# Variants of an antibody Fv against a heavy-metal-associated domain

The target was a heavy-metal-associated domain-containing protein from Pseudomonadota.

Target sequence: MQTVTLKVDGMKCGGCAANVEKQLNAENGIGHVSASHTEKSVIVSYDPEVTSLANIIETIEDAGFDVLLIGDYDQLAS

Starting Fv, numbered sequentially along each chain: VH: QVQLQESGPGLVKPSETLSLTCTVSGFSPSKYNMHWVRQAPGKGLEWLGVIYYLGEAMYNTPFTSRLTISVDTSKNQFSLKLSSVTAADTAVYYCARLRREALAHWGQGTLVTVSS VL: EIVLTQSPDFQSVTPKEKVTITCRASQSVSTKLHWYQQKPDQSPKLLIKHATTLQSGIPSRFSGSGSGTDFTLTINSLEAEDAATYYCQQTKRKRLTFGQGTKLEIK

Structure prediction before any mutation:
């Protein structure tokens, strides 16, 4: 099992976060899922032999929310 | 200063594996998501895939069975392998860094020709 | 997959004229649509980010507009150096897609 914390934009209420948890928990290879609209985060553990980070990202996107990967932003050039 | 440079063989035979390297400087490859884009002669830009800073990749759907993108952080290198190539894989191949949601940094590109 | 369809595919244009290029997305990309210019034998260059934000060093004759599914790149007074191919590209999904390109040539 690997654990990842994803920054997720567009979850405006607890119902949005619960929907993300429901969608992710329906996938094979998913362990613990914790979504928070107030923290703008999704914490998910998964078995990389069964699923992938790409699948997790697409599930969140299919639910209608934006995944913000740290690697897509620099630390600001100054 | 951010720099990206593609390298690899200019000629690859059909059915073989195309292998390319993108050597980077001015940033840590372990902290950024790196993309590969190609362009067949006279054609448009085609996104191939990305490798995330966590070491996992996402591939454009037509390439999921043939494409591998990887990173070697000790060498500051990203690699692309495309198996079972045909003439349709002849293209200029670019590596690019996405920054603040756009592909702001591109390598110069390297032409790979697939020919007998 | 989000398909981006540009119009026109090709346009022959006269210097100093206004040029408009459109990009239509198969589903909403909100404002996560970007424009690139590519001159022959060169790498693509980012012109406009997030539909409307002109990048540093890009002449002010370039502008972008739109949100959702319909986007426009405008060149208000075409210069000869603007002969190039223009691409839209979305980042609403991590699977990136490009439009097919719009080639501009000078008459």
């Amino acid at each position: 099992m690997q654990t990842v914390t994803l920054k997720v934009d567009g979850m405006k209420c607890g119902g949005c976060a619960a929907n993300v948890e429901k969608q992710l928990n329906a996938e094979n290879g998913i362990g613990h899922v914790s979504a928070s609209h107030t923290e703008k985060s999704v914490i998910v553990s998964y078995d990389p032999e069964v699923t992938s980070l790409a699948n997790i990202i697409e599930t969140i996107e299919d639910a209608g929310f934006d995944v913000l990967l740290i690697g897509d932003y620099d630390q600001l050039a100054s | 200063q951010v720099q990206l440079q593609e390298s690899g063989p200019g000629l690859v035979k059909p059915s073989e594996t195309l292998s390319l390297t993108c050597t980077v400087s001015g940033f840590s490859p372990s902290k950024y998501n790196m993309h590969w884009v190609r362009q067949a002669p006279g054609k448009g830009l085609e996104w191939l895939g990305v490798i995330y800073y966590l070491g996992e990749a996402m591939y454009n759907t037509p390439f999921t069975s043939r494409l591998t993108i990887s990173v070697d952080t000790s060498k500051n290198q990203f690699s692309l392998k495309l198996s079972s190539v045909t003439a349709a894989d002849t293209a200029v191949y670019y590596c690019a860094r996405l920054r603040r949601e756009a592909l702001a940094h591109w390598g110069q590109g390297t032409l790979v020709t697939v020919s007998s | 997959e989000i398909v981006l369809t540009q119009s026109p595919d090709f346009q022959s244009v006269t210097p100093k004229e206004k040029v408009t290029i459109t990009c239509r997305a198969s589903q909403s990309v909100s404002t996560k649509l970007h424009w690139y210019q590519q001159k022959p034998d060169q790498s693509p260059k980012l012109l406009i980010k997030h539909a409307t934000t002109l990048q540093s060093g890009i002449p002010s004759r370039f502008s972008g507009s739109g949100s959702g599914t319909d986007f426009t790149l405008t060149i208000n007074s075409l210069e000869a150096e603007d002969a190039a191919t223009y691409y839209c590209q979305q980042t609403k999904r991590k699977r990136l897609t490009f439009g097919q390109g719009t080639k501009l040539e000078i008459k």

All structures and effects on binding were computed predictions rather than measurements.

## 1. Light Arg93His

The light Arg93His mutant showed far poorer predicted binding than the starting design, which remained the incumbent. In CDR-L3, the arginine had formed salt bridges with target Glu61 and Asp62. The mutant could not be placed reliably, but a shorter, mostly neutral histidine would presumably serve this acidic pair poorly.

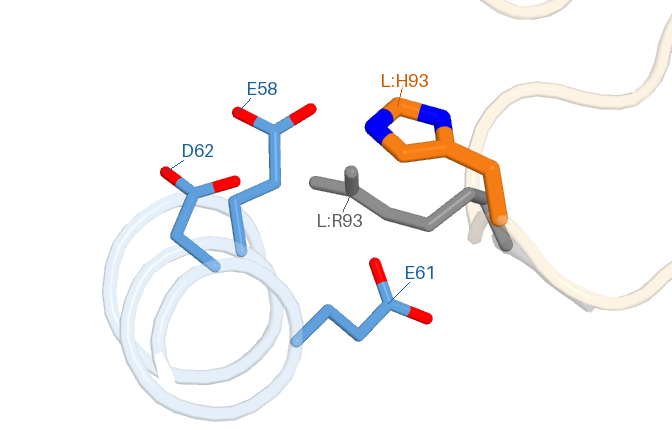
Light Arg93His overlaid on the earlier pose, with the old side chain gray, the new one orange and target Glu58, Glu61 and Asp62 blue. Only one of the repeated predictions is pictured each time, with dashes for its possible hydrogen bonds; the text follows the consensus of the predictions, so the two can differ.

## 2. Heavy Glu101Trp

According to the model, heavy Glu101Trp probably lowered affinity sharply. This CDR-H3 glutamate had rested against target Tyr73 and hydrogen-bonded to it. No dependable complex emerged with tryptophan, whose bulky ring may have fitted badly at this polar contact.

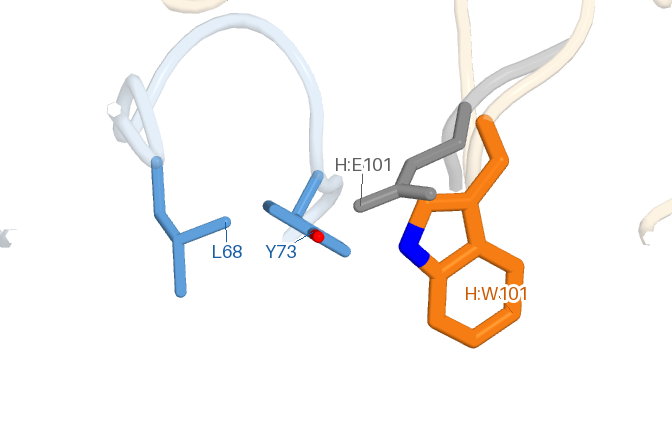
Heavy Glu101Trp overlaid on the earlier pose, near target Leu68 and Tyr73.

## 3. Light Arg95Leu

With light Arg95Leu, binding was expected to be severely compromised. The CDR-L3 arginine had paired with Glu58 on a target helix. Leucine offered no charge to sustain that salt bridge, and the binding geometry became uncertain.

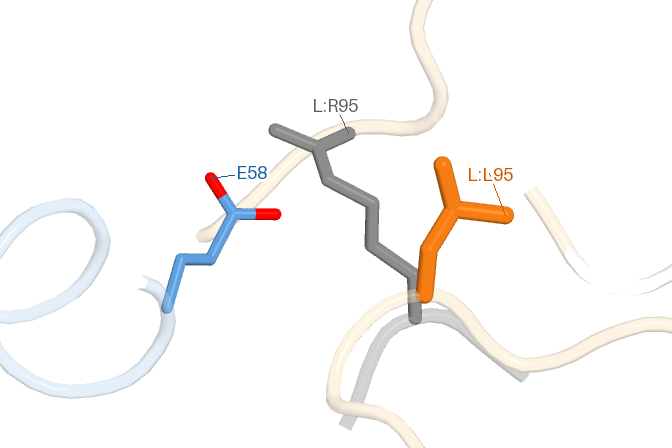
Light Arg95Leu overlaid on the earlier pose, beside target Glu58.

## 4. Light Arg95Asn

The light Arg95Asn mutant showed much poorer predicted binding and had no well-defined orientation on the target. Since neither a polar nor a hydrophobic replacement stood in for arginine, target Glu58 appeared to need a long, positively charged partner.

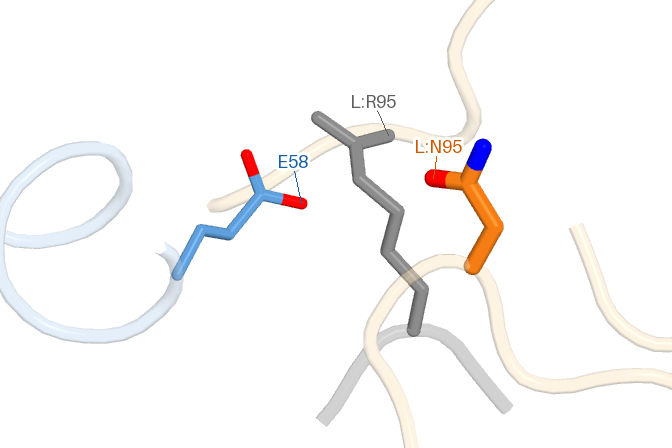
Light Arg95Asn overlaid on the earlier pose, beside target Glu58.

## 5. Heavy Leu54Thr and Arg100Asp

In the model, heavy Leu54Thr with Arg100Asp probably boosted affinity greatly, and this mutant became the incumbent. In CDR-H2, leucine had lain against target Val4 and Leu53, whereas threonine only grazed Leu53. In CDR-H3, aspartate kept the main-chain hydrogen bond with target Asp72 but exchanged a salt bridge to Asp74 for a hydrogen bond to its backbone.

That bond may have helped, yet reduced packing and two neighbouring negative charges would ordinarily be costly. The contacts did not readily explain the gain, and neither replacement was tested alone.

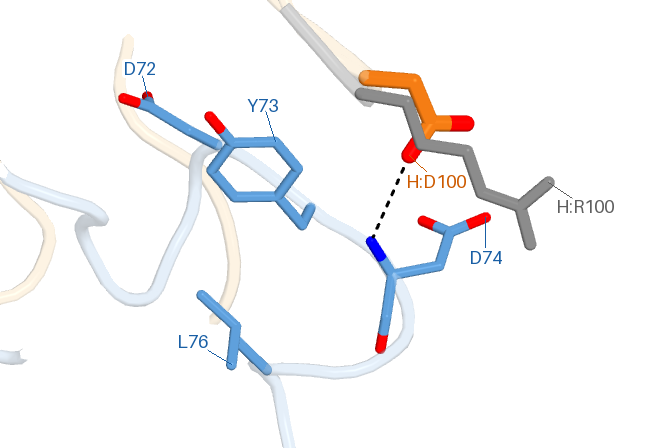
Heavy Arg100Asp with target Asp72, Tyr73, Asp74 and Leu76.

## 6. Heavy Leu98Ile and Arg99Lys

With heavy Leu98Ile and Arg99Lys, binding was expected to be essentially untouched, and the incumbent stayed. Both CDR-H3 replacements conserved the local chemistry: isoleucine still leaned on target Asp72, and lysine kept the salt bridge to Asp74, though without arginine's packing.

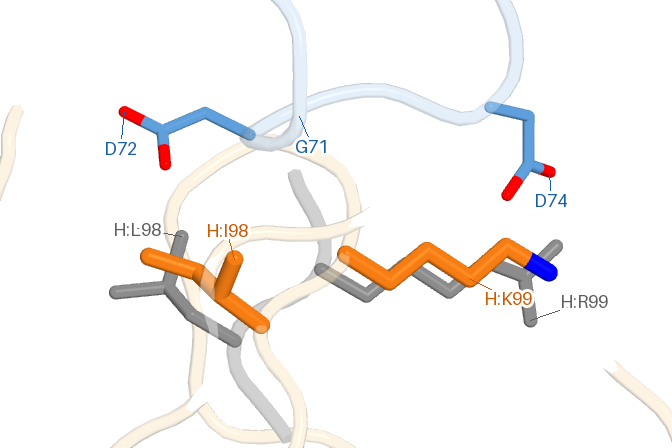
Heavy Leu98Ile and Arg99Lys with target Gly71, Asp72 and Asp74.

## 7. Heavy Arg99Ser

The heavy Arg99Ser mutant showed better predicted binding and became the incumbent. Serine hydrogen-bonded to target Asp74, while heavy Arg97 took over the salt bridge and heavy Tyr32 switched from hydrogen bonding to packing against the same aspartate. The smaller side chain may have made room for its neighbours to settle around Asp74.

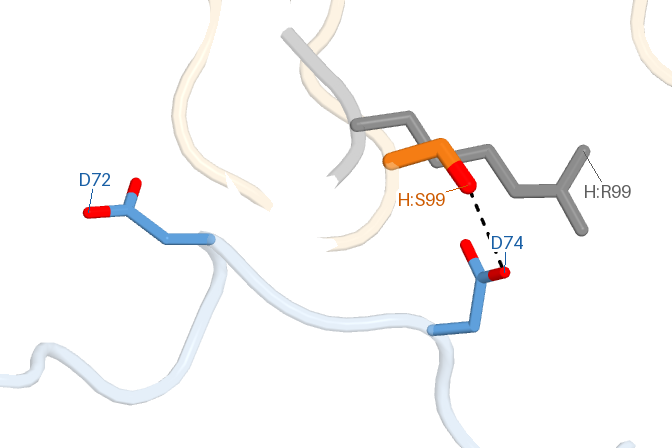
Heavy Arg99Ser with target Asp72 and Asp74.

## 8. Heavy Met58Val and Ser99His

Per the model, heavy Met58Val with Ser99His probably lowered affinity greatly. The CDR-H2 methionine had touched target Ala54, and the serine had bonded to Asp74. Valine may have lacked reach, or histidine may have fitted poorly, but no reliable structure distinguished these possibilities.

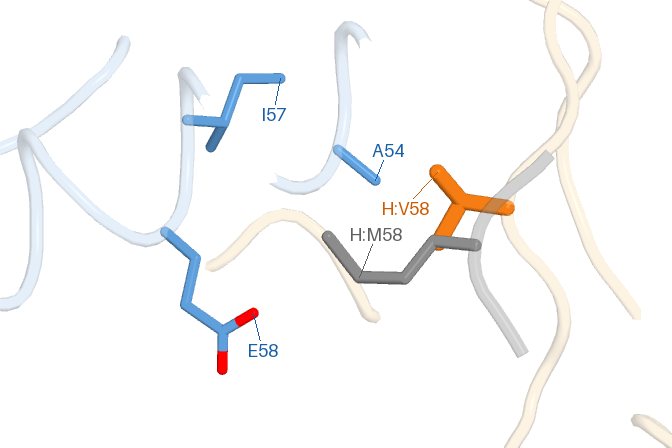
Heavy Met58Val with target Ala54, Ile57 and Glu58.

## 9. Heavy Tyr52Phe and light Lys32Tyr

With heavy Tyr52Phe and light Lys32Tyr, binding was expected to be compromised. The CDR-H2 ring stayed on target Leu53 and Ile57 but traded Leu69 for Ile70. In CDR-L1, lysine had only brushed target Asp66 and Leu68, whereas tyrosine pressed against both and hydrogen-bonded to Asp9 and Asp66. However, the Fv shifted, and heavy Asn33 lost its packing and main-chain bond with target Gly71, which may have outweighed the new contacts.

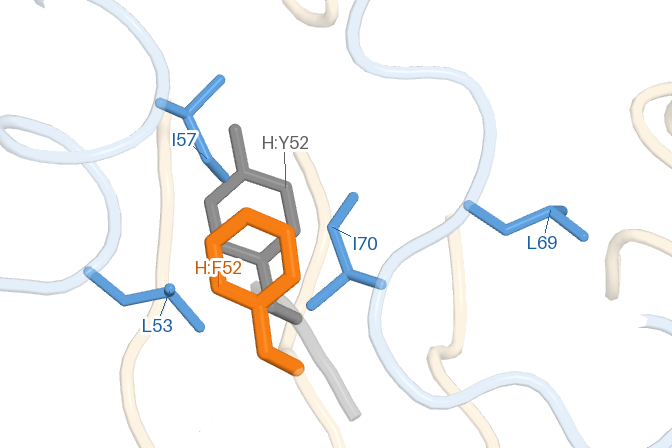
Heavy Tyr52Phe with target Leu53, Ile57, Leu69 and Ile70.

## 10. Heavy Tyr52Phe

The single heavy Tyr52Phe mutant showed better predicted binding and became the incumbent. Like tyrosine, phenylalanine covered target Leu53, Ile57 and Leu69, a hydrophobic patch that plausibly preferred a ring with no hydroxyl to bury. The comparison implicated light Lys32Tyr in the preceding loss.

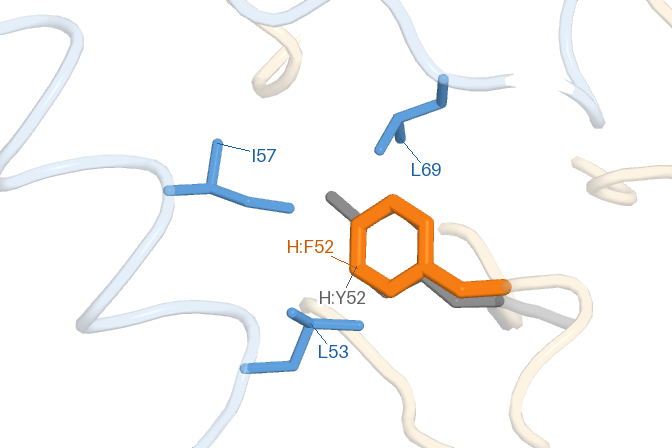
Heavy Tyr52Phe with target Leu53, Ile57 and Leu69.

## 11. Heavy Glu101Met

According to the model, heavy Glu101Met probably lowered affinity. Methionine kept the main-chain bond to target Asp72 and lay against Asp72 and Tyr73, but the hydrogen bond to Tyr73 disappeared, as did that from heavy Asp100 to the target Asp74 backbone. A new salt bridge between light Lys32 and target Asp66 apparently did not compensate.

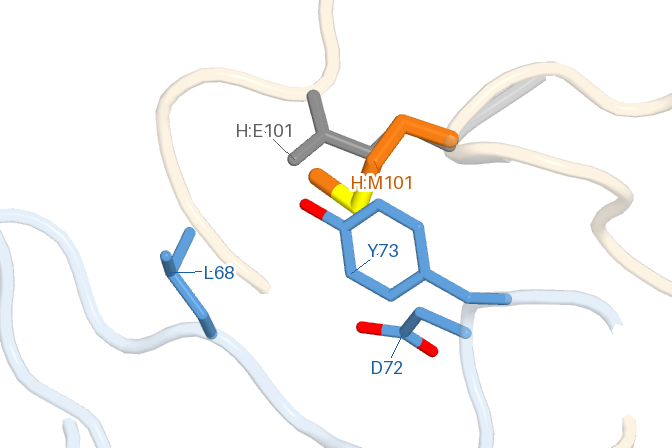
Heavy Glu101Met with target Leu68, Asp72 and Tyr73.

## 12. Heavy Glu101Phe and light Arg93Lys

With heavy Glu101Phe and light Arg93Lys, binding was expected to weaken. Phenylalanine contacted target Leu68, Asp72 and Tyr73, but the hydrogen bond to Tyr73 and that from heavy Asp100 to Asp74 were again lost. Lysine retained the salt bridge to target Asp62 but not the one to Glu61. Either replacement could have been responsible.

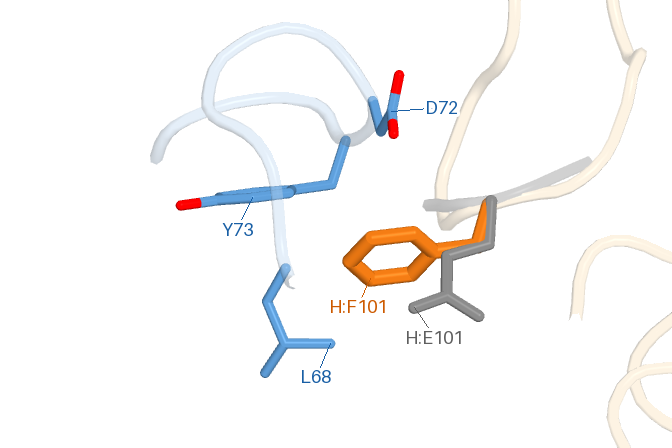
Heavy Glu101Phe with target Leu68, Asp72 and Tyr73.

## 13. Light Lys94Ala

The light Lys94Ala mutant showed far poorer predicted binding. This CDR-L3 lysine had run along target Ile57, Val67 and Leu69, hydrogen-bonding to the Val67 backbone and pairing with Asp72. Alanine preserved only the Leu69 contact and a main-chain bond to Glu61. The Fv moved and heavy Asn33 released target Gly71 and Asp72, suggesting that the lysine had anchored the wider interface.

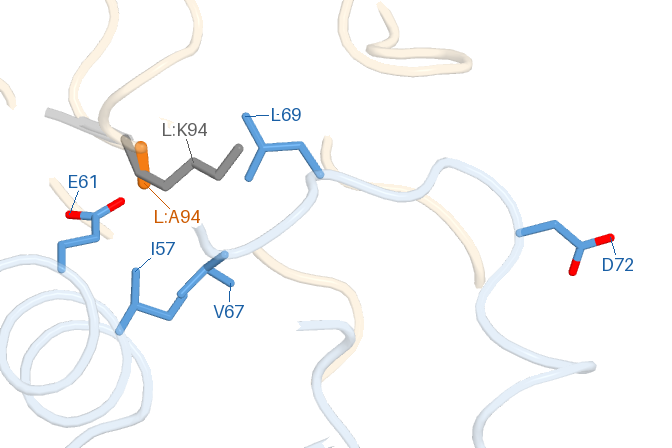
Light Lys94Ala with target Ile57, Glu61, Val67, Leu69 and Asp72.

## 14. Heavy Met58Trp and Ser99Ile

In the model, heavy Met58Trp with Ser99Ile probably reduced affinity steeply, and no trustworthy arrangement resulted. Tryptophan may have been too bulky where methionine had met target Ala54 and Glu58, while isoleucine lacked a polar group for Asp74. Their effects could not be separated.

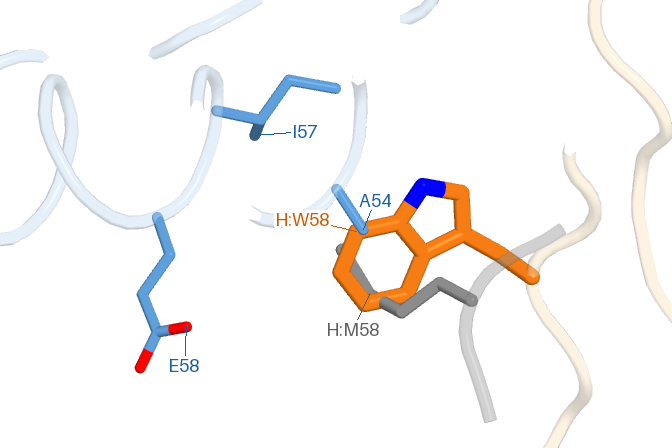
Heavy Met58Trp with target Ala54, Ile57 and Glu58.

## 15. Heavy Tyr32Leu and Glu56Lys

With heavy Tyr32Leu and Glu56Lys, binding was expected to be badly compromised. The CDR-H1 tyrosine had lain across target Asp74 and Gln75, bonding to the latter's backbone. The CDR-H2 glutamate had hydrogen-bonded to target Tyr46 and touched Leu53. Ring loss, charge reversal or both might have been to blame, as the mutant's placement was unresolved.

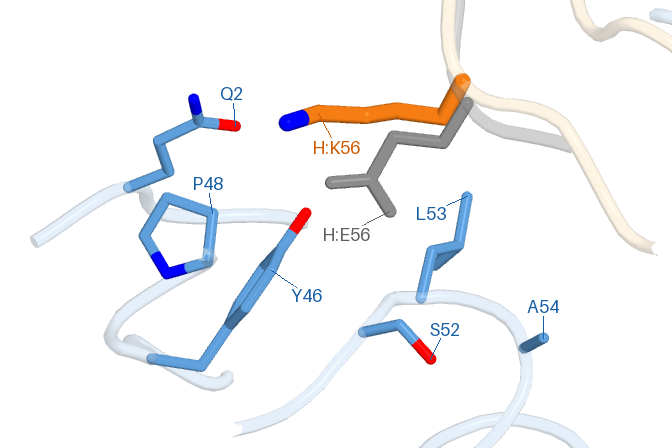
Heavy Glu56Lys overlaid on the earlier pose, near target Tyr46, Pro48 and Leu53.

## 16. Heavy Tyr32Glu and light Arg95Asn

The mutant combining heavy Tyr32Glu and light Arg95Asn showed far poorer predicted binding. In a shifted complex, glutamate sat near the like charge of target Asp72, and asparagine made no lasting contact in place of the Glu58 salt bridge. Because light Arg95Asn had already been very damaging alone, the glutamate's share was unclear.

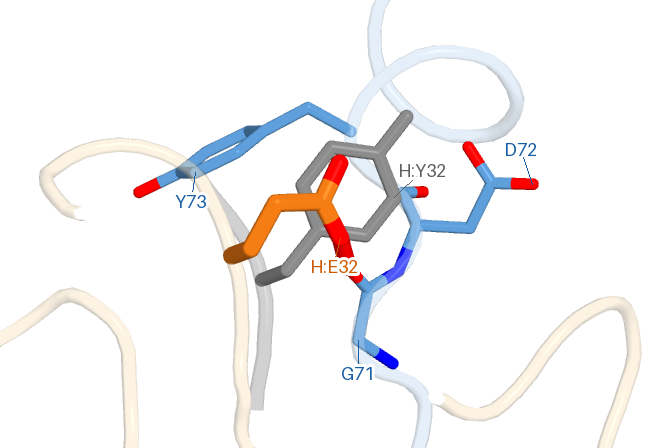
Heavy Tyr32Glu near target Gly71, Asp72 and Tyr73, with the old binder overlaid on the new pose.

## 17. Heavy Tyr32Phe

Per the model, heavy Tyr32Phe probably did not alter affinity appreciably, and the incumbent was retained. Phenylalanine stayed against target Asp74 but gave up the contacts with Gln75, so the hydroxyl appeared dispensable.

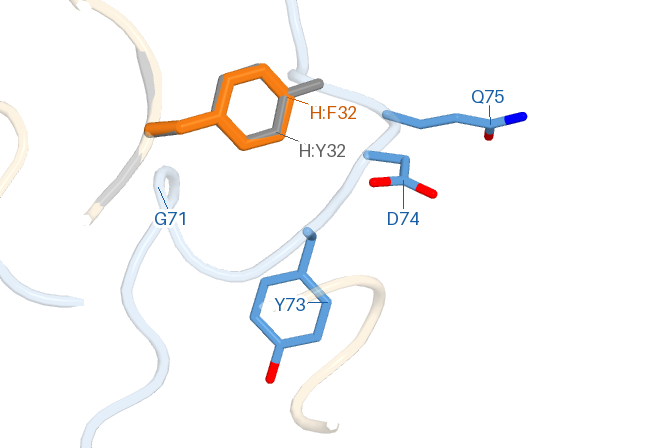
Heavy Tyr32Phe with target Gly71, Tyr73, Asp74 and Gln75.

## 18. Heavy Phe52Asn

With heavy Phe52Asn, binding was expected to be severely impaired, and the Fv could not be positioned with confidence. A small polar amide was presumably a poor substitute for the ring over target Leu53, Ile57 and Leu69.

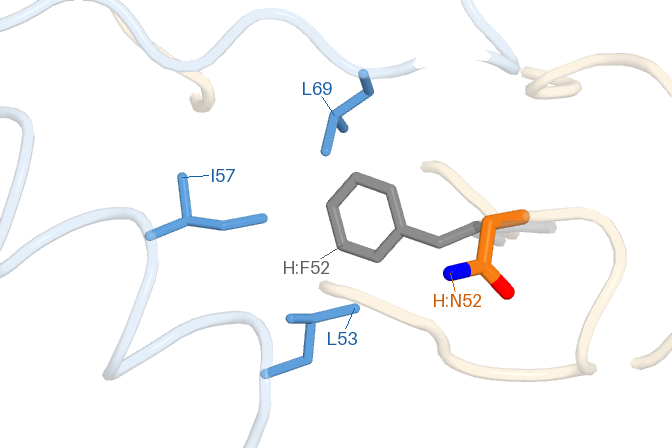
Heavy Phe52Asn overlaid on the earlier pose, near target Leu53, Ile57 and Leu69.

## The final design and the target's preferences

Mutant 10 was the best overall, with far better predicted binding than the start. It carried heavy Tyr52Phe, Leu54Thr, Arg99Ser and Arg100Asp, with an unchanged light chain.

Final Fv: VH: QVQLQESGPGLVKPSETLSLTCTVSGFSPSKYNMHWVRQAPGKGLEWLGVIFYTGEAMYNTPFTSRLTISVDTSKNQFSLKLSSVTAADTAVYYCARLSDEALAHWGQGTLVTVSS VL: EIVLTQSPDFQSVTPKEKVTITCRASQSVSTKLHWYQQKPDQSPKLLIKHATTLQSGIPSRFSGSGSGTDFTLTINSLEAEDAATYYCQQTKRKRLTFGQGTKLEIK

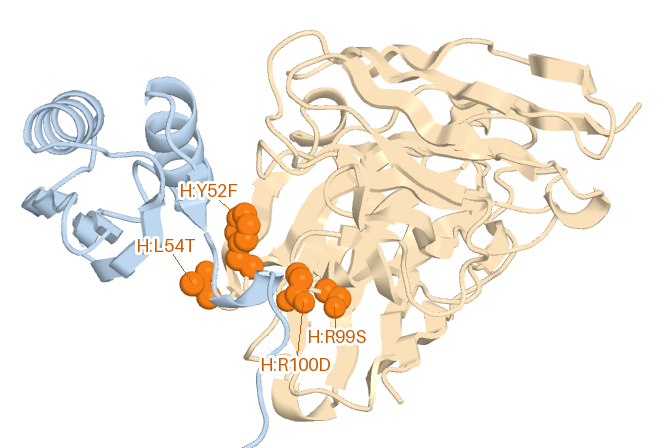
The final complex, with the target pale blue, the binder pale orange and side chains differing from the start as orange spheres.

On the light chain, the predictions favoured long, basic CDR-L3 side chains facing the target's acids: Arg93 for Glu61 and Asp62, Lys94 for Asp72 and nearby hydrophobic residues, and Arg95 for Glu58. Light Lys92, paired with target Asp66, was never varied.

On the heavy chain, they favoured phenylalanine at 52 over target Leu53, Ile57 and Leu69, and a hydrogen-bonding glutamate at 101 beside target Tyr73. Around target Asp74, a small polar residue at heavy 99 was preferred, with Arg97 supplying the charge and either tyrosine or phenylalanine serving at 32. Heavy Thr54 and Asp100 were supported only as a pair, and keeping Met58 and Glu56 only by double mutants.

The predictions argued against removing the charges at light 93 to 95, placing a small polar residue at heavy 52, or making heavy 101 hydrophobic. They also disfavoured added contacts, such as those of light Tyr32, that came at the cost of heavy Asn33's hold on target Gly71.